Antibody Fv mutations at a surface of single-stranded DNA-binding protein

This site on single-stranded DNA-binding protein mixes charged and aromatic side chains across its strands and loops. An antibody that covers it must displace water from both kinds of group, offering nonpolar surface to the rings without leaving buried charges unpaired. Every structure and outcome described here is a computed prediction, and none comes from measurement.

Target sequence: MNSVQILGNLARDPEVRFTKTGRAVASFTVAATNTYFDSTTNEQKEQTAFINCVAWGKLGEAAGNLRKGSRCFVEGRLNTRSYETQDGQKRYVTEVVANFVGTSLDTQNTDSFGGGSSNFDNFGSSNDENIPF

Starting Fv: VH: DVQLQESGPSLVKPSQTLSLTCSVTGDIIILGSWSWIRKFPGNRLEYMGFVSYDGSTSYNPSLKSRISITRDTSKNQYYLDLNSVTTEDTATYYCANYYLEYWGQGTLVTVSA VL: DIVLTQSPATLSVTPGNSVSLSCRASQSIGKLLHWYQQKSHESPRLLIKYAFMRVSGIPSRFSGSGSGTDFTLSINSVETEDFGMYFCQQDDDNLYTFGGGTKLEIK

Modelled complex:
């Protein structure tokens, strides 16, 4: 099983790009904070993880309407991809590939989703390509 | 909003190392990827390279043995070092995010004796 | 390297008239081409991304078109603030390259 659920806030504005074949990809980082009790210091502490997420296609375009600080939930899978540095070293990147991205229903931030605009209306190009970093 | 600001010397002697700093505000540099670009006299732009969010770098092959891009995440800054400069390295240097949406104001660096 | 050739090198225009700037790629890059404006003593400003997508805050008189190897930036009813350099840039390759620029000047 490969399933991940992340709840947090965007650490920065999403970056929306398009592949050569015209497929949208949004990259965004979720700041997920855990609270725990440290029995050695007898204190409540926080630890924040910055989780790299990608969303493809229409989901990606919709996720691109989120902003820094937007409260969001991401459900997806972990994916590890590799690339080669200029020195010939192989590097690995782990990211969440989103199946679902949601926002809070408490209505604090209703402008996070913008209209259902699509950037695919006029794409005529298609080609395979690597996703830039 | 994201803002970038270049700083460093405006004059460098041939054979020395050109060192520039980019200070970033409104974003966390460890979460993004960051570029250096230069513009030569005559309005020719050259992409120099970037440092990725994971700390890996990629450089223009024309510069590969002379260029180094590093970062200091505690200061939210990243850096350009260009070794063994000549007068042909005289240019305006820009820092920018990887997707070239946000640019610094640029700093002119002159290489002369 | 993907070479971008911009033409003309200089374009003289009377304010109020319309112009088109050309960028040609040495190989097909789909729509992975972006347009920048640079005025004197300023940094480049992104106008159009992905051949046709106008950046928020850019006036509607700017538009982009093209795909593959041939791309056009159009400026309808040029205003005096539009004079300066225009560059195209490709991102089909990890090594970004820029065109040589078109200088838009007052006639």
């Amino acid at each position: 099983m490969n399933s991940v659920q992340i709840l947090g806030n965007l650490a920065r504005d999403p970056e929306v790009r398009f592949t050569k074949t015209g497929r949208a990809v949004a990259s965004f980082t979720v700041a997920a904070t855990n609270t725990y009790f440290d029995s050695t210091t007898n204190e409540q502490k926080e630890q924040t993880a910055f989780i790299n997420c990608v969303a493809w296609g229409k989901l990606g375009e919709a996720a691109g309407n989120l902003r820094k600080g937007s409260r969001c939930f991401v459900e997806g899978r972990l994916n590890t991809r590799s690339y080669e540095t200029q020195d010939g070293q192989k590097r690995y990147v782990t990211e969440v590939v989103a199946n679902f991205v949601g926002t809070s229903l408490d209505t604090q931030n209703t402008d996070s989703f913008g209209g259902g605009s699509s950037n695919f209306d006029n794409f005529g190009s298609s080609n395979d390509e690597n996703i830039p970093f | 909003d994201v803002q970038l600001q270049e700083s460093g010397p405006s004059l460098v002697k041939p054979s020395q190392t050109l060192s520039l700093t980019c200070s970033v505000t409104g974003d966390i540099i460890i979460l993004g990827s960051w570029s250096w670009i230069r513009k030569f006299p005559g309005n020719r732009l050259e992409y120099m390279g970037f440092v990725s969010y994971d700390g890996s770098t990629s450089y223009n092959p024309s510069l590969k043995s002379r260029i180094s891009i590093t970062r200091d995440t505690s200061k939210n800054q990243y850096y350009l070092d260009l070794n063994s400069v000549t007068t042909e390295d005289t240019a305006t240097y820009y820092c920018a995010n990887y997707y070239l949406e946000y640019w610094g104001q640029g700093t002119l660096v002159t290489v002369s004796a | 390297d993907i070479v971008l050739t911009q033409s003309p090198a200089t374009l003289s225009v009377t304010p109020g008239n319309s112009v088109s700037l050309s960028c040609r790629a040495s190989q097909s890059i789909g729509k992975l081409l972006h347009w920048y404006q640079q005025k004197s003593h300023e940094s480049p400003r992104l106008l159009i991304k992905y051949a046709f997508m106008r950046v928020s805050g850019i006036p509607s008189r700017f538009s982009g078109s093209g795909s593959g190897t041939d791309f056009t930036l159009s400026i309808n009813s040029v205003e005096t603030e539009d004079f300066g350099m225009y560059f195209c840039q490709q991102d089909d390759d990890n090594l970004y390259t820029f065109g040589g620029g078109t200088k838009l000047e007052i006639k």

Numbering is sequential along each chain. Binder residues are marked VH or VL, and all others belong to the target. Each design is made from and compared with the baseline, the best design so far.

Design 1, VH p.Ser56Thr + VH p.Tyr98His + VL p.Asp92Tyr, gives a predicted loss. VH Thr56 lies against Thr85 and Arg91, giving up the serine's hydrogen bond to Tyr83. VL Tyr92 still meets Lys20 but, being uncharged, cannot keep the salt bridge, and the backbone hydrogen bond from VL Ser28 to that lysine also disappears. Poorer pairing of Lys20 is a plausible cause.

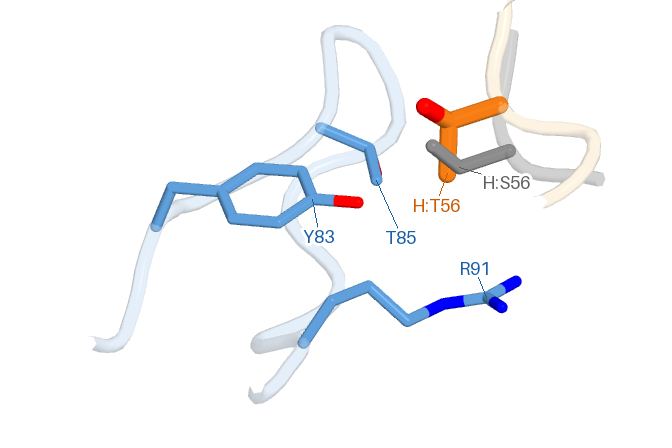
VH p.Ser56Thr beside Tyr83, Thr85 and Arg91, with the old side chain gray, the new one orange and target residues blue. Throughout, dashed lines are the polar contacts of just the one model drawn; the text counts only contacts that most of the models share.

Design 2 combines VH p.Asp27Lys + VH p.Ser58Ile + VH p.Tyr59Trp + VL p.Leu32Met, and the predicted loss is large. The Fv cannot be placed reliably, so its new contacts are unknown. In the baseline, VH Asp27 forms a salt bridge with Arg12, which a lysine would probably repel. The other mutations alter residues beside Gln86 and Lys20 and may contribute.

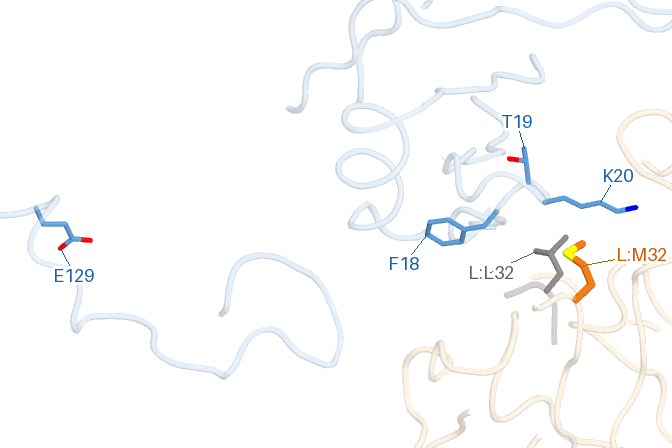
VL p.Leu32Met with target Phe18, Thr19 and Lys20.

With VH p.Ser56Leu + VH p.Tyr99Gln + VL p.Gly30Gln + VL p.Tyr50Asp, design 3 shows a large predicted loss and no dependable pose. In the baseline, VH Tyr99 rests against Glu15 and Arg17 and hydrogen-bonds to the latter, while VL Tyr50 covers Arg17 and Phe18 and bonds to the Phe18 backbone. Smaller polar residues probably cannot replace these broad rings.

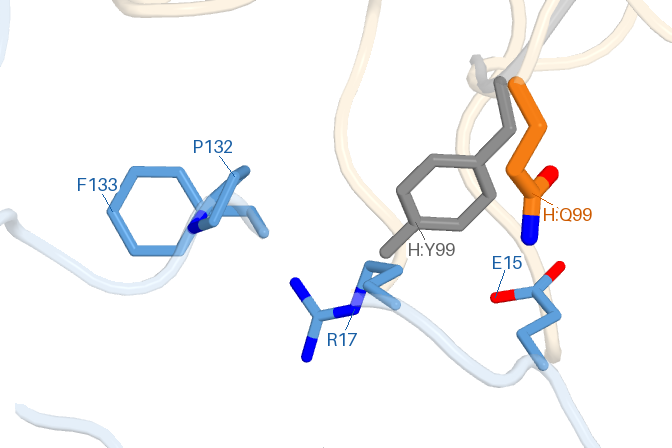
VH p.Tyr99Gln, laid onto the baseline pose, near target Glu15 and Arg17.

Design 4, VH p.Leu31Met + VH p.Tyr53Arg + VL p.Gly30Thr + VL p.Leu32Val, also brings a large predicted loss, and its placement is uncertain. The original VH Leu31 fits against Arg12, Thr29 and Phe50, and VL Leu32 against Lys20. Reshaping either could spoil the fit, and VH Arg53 could bring positive charge near Arg81.

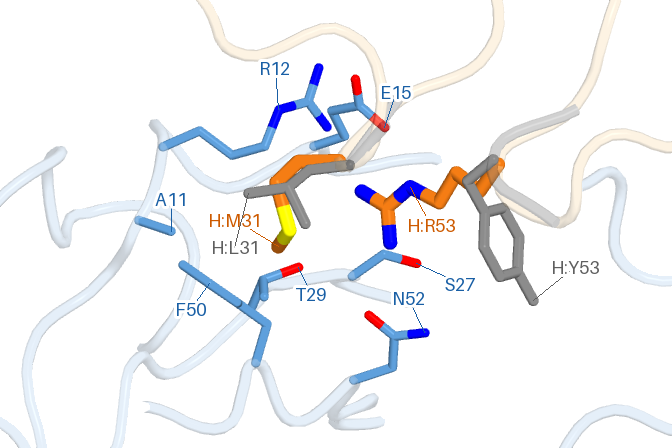
VH p.Leu31Met + VH p.Tyr53Arg, laid onto the baseline pose, with target Arg12, Thr29, Phe50 and Asn52.

Design 5 carries VH p.Ile28Tyr + VH p.Ile30Phe + VH p.Ser58Tyr and yields a predicted gain. In a shifted pose, VH Phe30 reaches Phe50, where isoleucine had no lasting contact, and VH Tyr58 lies against Gln86, which serine only grazed. VH Tyr28 has no stable partner. The added aromatic surface may help, but no single mutation can take the credit. All three pass into the new baseline.

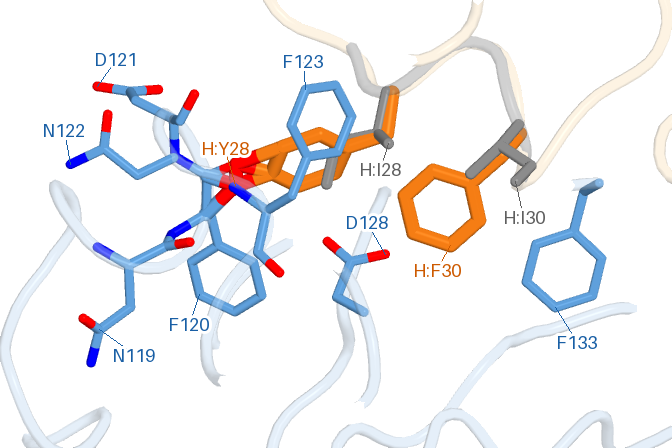
VH p.Ile28Tyr + VH p.Ile30Phe, with the old binder laid onto the new pose, near target Phe120, Phe123 and Phe133.

For design 6, VH p.Phe30Ala + VL p.Ile29Ala + VL p.Tyr50Arg, the result is a large predicted loss. The Fv sits differently, and the two alanines no longer reach Phe50 and Lys20, respectively. VL Arg50 only brushes Phe18, whereas tyrosine covered both Arg17 and Phe18. Exchanging a ring for a positive charge beside Arg17 is probably unfavorable.

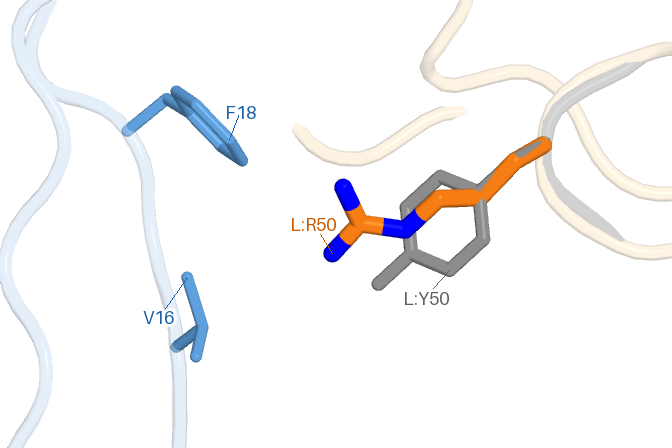
VL p.Tyr50Arg, with the old binder laid onto the new pose, near target Val16 and Phe18.

Design 7, VH p.Phe30Tyr + VH p.Tyr53Phe + VH p.Tyr99Pro + VL p.Tyr50Gln, produces a large predicted loss, leaving no trustworthy pose. The first two mutations merely add or remove a hydroxyl. The others remove both rings around Arg17, and proline also constrains the CDR-H3 backbone, making these the likelier causes.

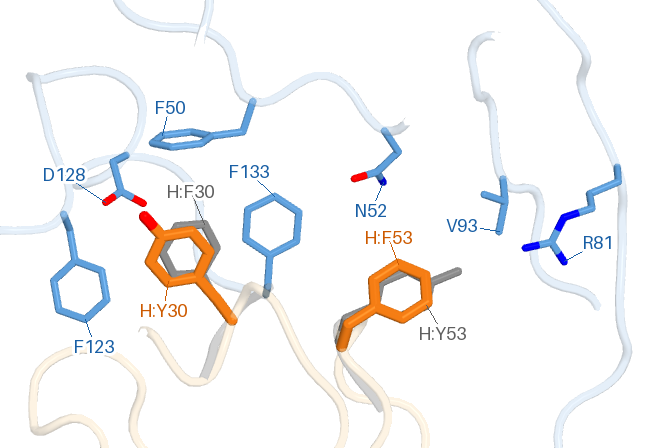
VH p.Tyr53Phe + VH p.Phe30Tyr, laid onto the baseline pose, with target Phe50, Asn52, Arg81 and Val93.

Design 8 introduces VH p.Asp54Glu + VH p.Ser56Ala + VH p.Tyr58Phe and is predicted to be about level with the baseline, which stays. VH Glu54 keeps the hydrogen bond to Tyr83 and adds packing there, but loses the Arg91 salt bridge. VH Ala56 gives up its own bond to Tyr83, while VH Phe58 still meets Gln86. Both removed hydroxyls appear dispensable, although the new packing may compensate.

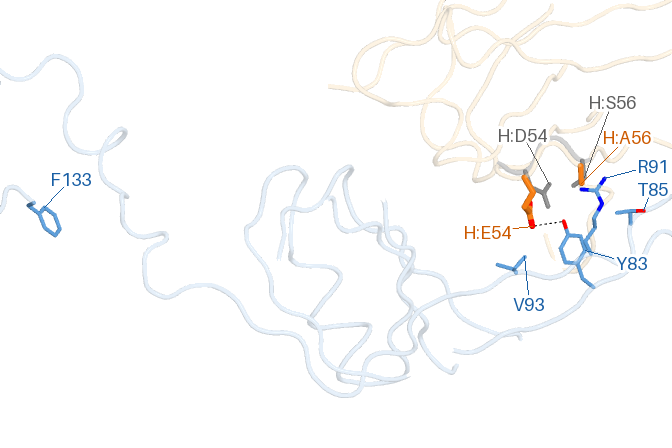
VH p.Asp54Glu + VH p.Ser56Ala with target Tyr83, Thr85 and Arg91.

From VH p.Tyr98Arg + VL p.Ile29Leu + VL p.Phe52Ser + VL p.Val55Ala, design 9 obtains a predicted gain, and all four mutations enter the baseline. Their own contacts do not explain it: VL Leu29 grazes Lys20 as isoleucine did, and the other positions have no persistent target contact before or after. The unchanged VL Asp91, however, gains a salt bridge with Arg17, suggesting an indirect adjustment of the loops.

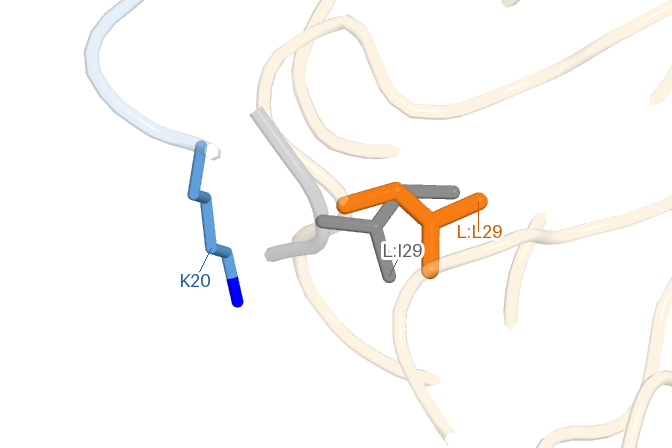
VL p.Ile29Leu beside target Lys20.

Design 10, VH p.Asp54Gly + VH p.Tyr99Asp + VL p.Ser28Thr + VL p.Gly30Tyr, incurs a large predicted loss. VH Asp99 forms a salt bridge with Arg17 but also sits near the like charge of Glu15, so a neutral ring may suit this mixed pair better. VH Gly54 loses the Arg91 salt bridge, and VL Thr28 the backbone bond to Lys20. Contacts at Arg12, Phe18 and Gln86 also fall away. New ones, including VL Tyr30 against Lys20, apparently do not compensate.

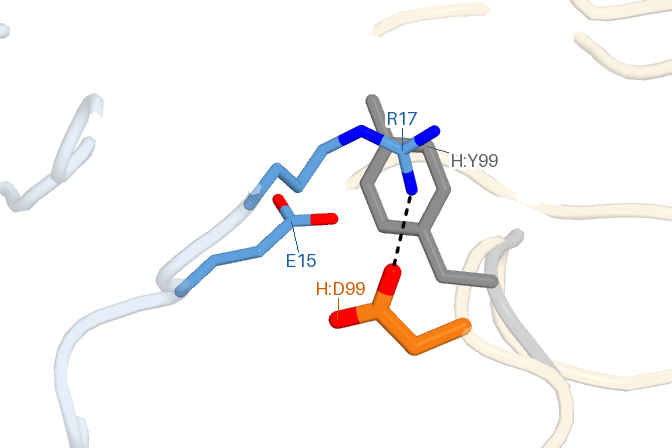
VH p.Tyr99Asp with target Glu15 and Arg17.

In design 11, VH p.Trp34Asn + VH p.Tyr53Asn + VL p.Tyr50Asp leads to a large predicted loss and an unresolved pose. VH Trp34 and VH Tyr53 touch the target only lightly in the baseline, though they may support loop shape. VL Tyr50 engages Arg17 and Phe18 directly, and as in design 3, nothing suggests that an acid can replace it.

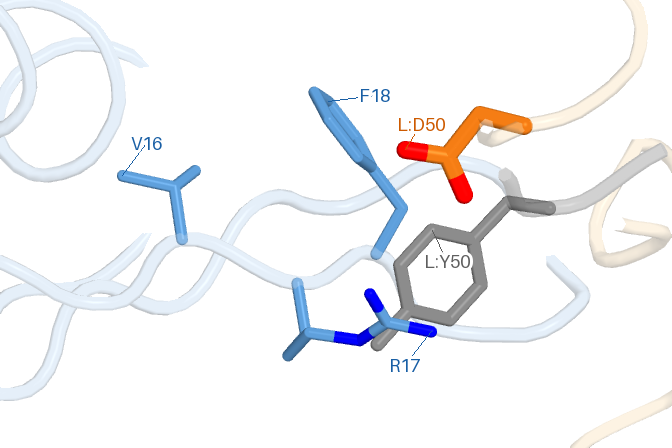
VL p.Tyr50Asp with target Val16, Arg17 and Phe18.

Design 12, VH p.Tyr59Glu + VL p.Ser28Pro + VL p.Leu29Gln, registers a predicted loss. The contacts offer no explanation, since the backbone hydrogen bonds to Gln86 and Lys20 survive and VL Gln29 still grazes Lys20. Proline and a polar replacement for leucine might unsettle CDR-L1 internally.

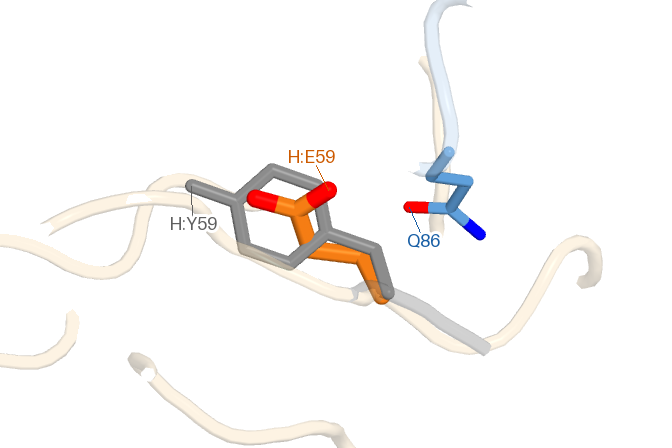
VH p.Tyr59Glu beside target Gln86.

Design 13 makes VH p.Tyr99Met + VL p.Leu29Tyr + VL p.Tyr50Glu, and a large predicted loss follows. VH Met99 contacts Glu15 and Val16, and VL Glu50 contacts Phe18 without the former backbone bond, so neither covers Arg17 any longer. The pose shifts, adding hydrogen bonds from VH Ser33 to Glu15 but breaking those to Tyr83, along with the packing on Gln86. The two replaced tyrosines may therefore help orient the whole Fv.

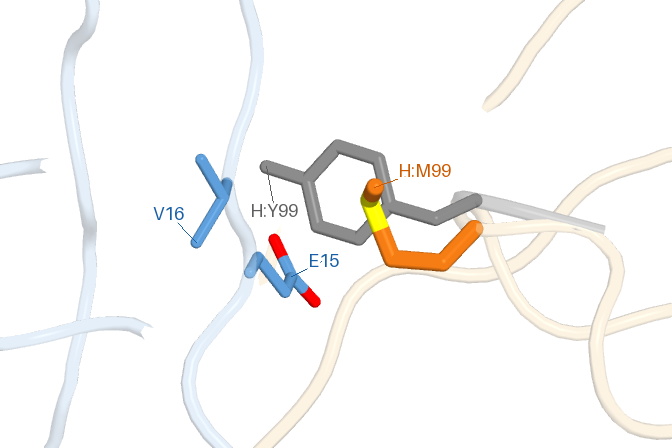
VH p.Tyr99Met, with the old binder laid onto the new pose, near target Glu15 and Val16.

For design 14, VH p.Leu31Ile + VH p.Tyr53Lys + VH p.Tyr58Ser + VL p.Leu95Pro, the predicted loss is again large. VH Ile31 actually extends the leucine's contacts to Ala11 and Thr29, and VH Lys53 bonds to Ser27 and meets Asn52. Against this, VH Ser58 leaves Gln86, and VH Glu101 approaches the like-charged Glu15. That repulsion, or loop strain from VL Pro95, may outweigh the added contacts.

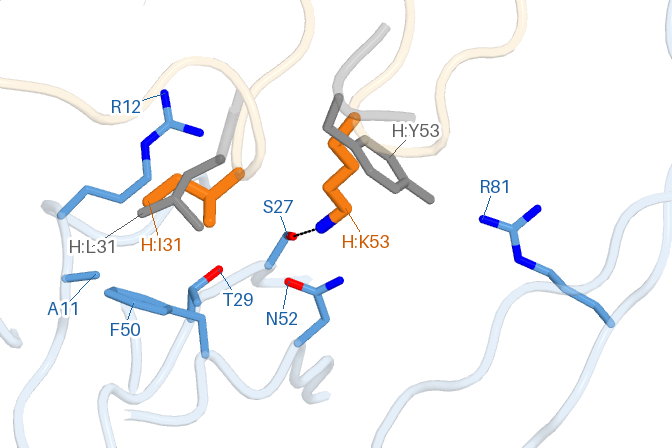
VH p.Leu31Ile + VH p.Tyr53Lys with target Ala11, Arg12, Ser27, Thr29, Phe50 and Asn52.

Design 15, VH p.Ile29Val + VH p.Phe30Ala + VH p.Ser33Asp + VH p.Tyr58Ser, leaves the prediction essentially unchanged and is not kept. VH Ala30 loses Phe50, VH Ser58 only skims Gln86, and the other two positions remain without stable partners. Both ring contacts acquired in design 5 thus seem dispensable here, which points toward other mutations as the causes in designs 6 and 14.

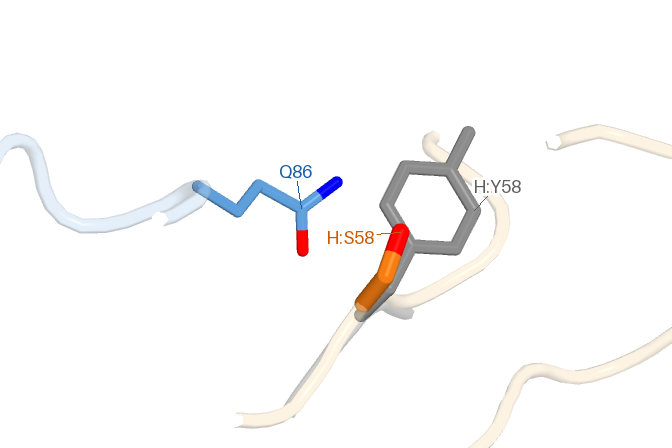
VH p.Tyr58Ser beside target Gln86.

With VH p.Tyr53Phe + VH p.Tyr59Arg + VH p.Tyr102Arg + VL p.Ser28Glu, design 16 is predicted to roughly match the baseline and does not replace it. VH Phe53 settles against Val93, VH Arg59 adds a salt bridge with Asp87, and VH Arg102 loses a faint contact with Asp13. The bonds from VH Arg59 to Gln86 and VL Glu28 to Lys20 persist, presumably because they involve backbone atoms.

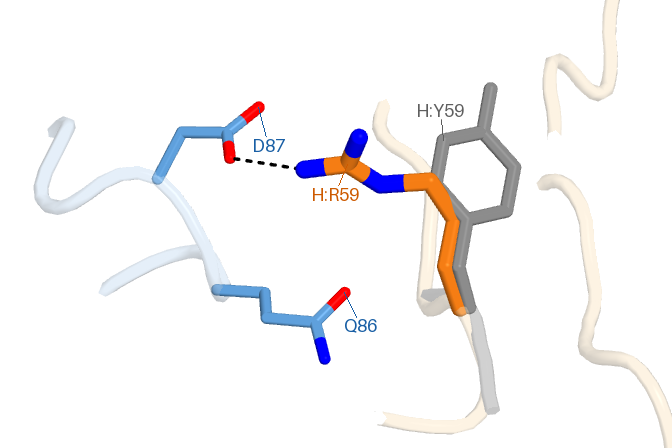
VH p.Tyr59Arg with target Gln86 and Asp87.

Design 17, VH p.Gly26Ser + VH p.Ser56Asn + VH p.Tyr59Phe, shows no clear predicted change, so the baseline stands. VH Ser26 loses the backbone bond to Lys68, and VH Asn56 trades the Tyr83 hydrogen bond for packing against Tyr83 and Thr85. VH Phe59 retains the Gln86 bond, and VH Asp54 gains a backbone bond to Arg91. These exchanges may cancel out.

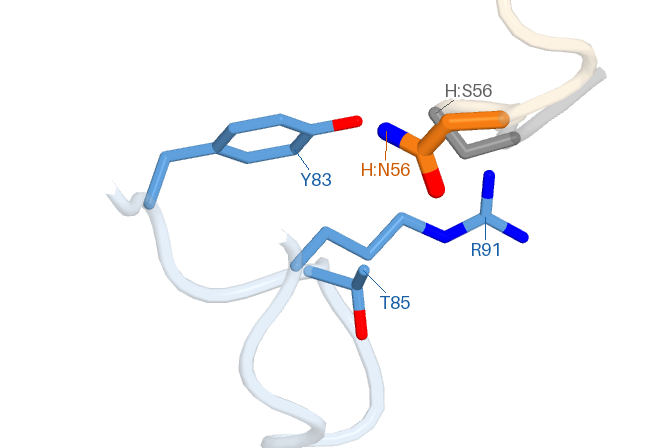
VH p.Ser56Asn with target Tyr83, Thr85 and Arg91.

Design 9 is the best overall, with a large predicted gain over the start and a confidently modelled interface. It carries VH p.Ile28Tyr + VH p.Ile30Phe + VH p.Ser58Tyr + VH p.Tyr98Arg + VL p.Ile29Leu + VL p.Phe52Ser + VL p.Val55Ala.

Final Fv: VH: DVQLQESGPSLVKPSQTLSLTCSVTGDYIFLGSWSWIRKFPGNRLEYMGFVSYDGSTYYNPSLKSRISITRDTSKNQYYLDLNSVTTEDTATYYCANRYLEYWGQGTLVTVSA VL: DIVLTQSPATLSVTPGNSVSLSCRASQSLGKLLHWYQQKSHESPRLLIKYASMRASGIPSRFSGSGSGTDFTLSINSVETEDFGMYFCQQDDDNLYTFGGGTKLEIK

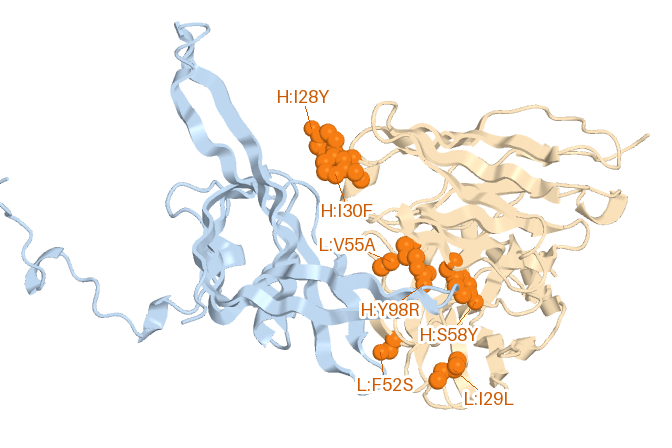
The final complex, with the target pale blue, the binder pale orange and side chains that differ from the start as orange spheres.

The predictions most consistently favor tyrosines at VH 99 and VL 50, covering Glu15, Arg17 and Phe18. Every design that replaces either shows a large predicted loss, although other mutations always accompany the change. Around them, the favored interface pairs acids with the target's basic residues: VH Asp27 with Arg12, VL Asp91 with Arg17, VL Asp92 with Lys20, and VH Asp54 with Arg91, though glutamate is tolerated at VH 54 with its bond to Tyr83 intact. On similarly entangled evidence, the predictions favor keeping VH Leu31 against Arg12 and Phe50, VL Leu32 against Lys20, glycine at VL 30 and an aromatic ring at VH 53.

There is more freedom at VH 30, VH 56 and VH 58, and some at VH 59 and VL 28, whose hydrogen bonds involve backbone. The predictions disfavor stripping the rings from around Arg17, bringing acids close to Glu15, and placing positive charge beside Arg12 or Arg17.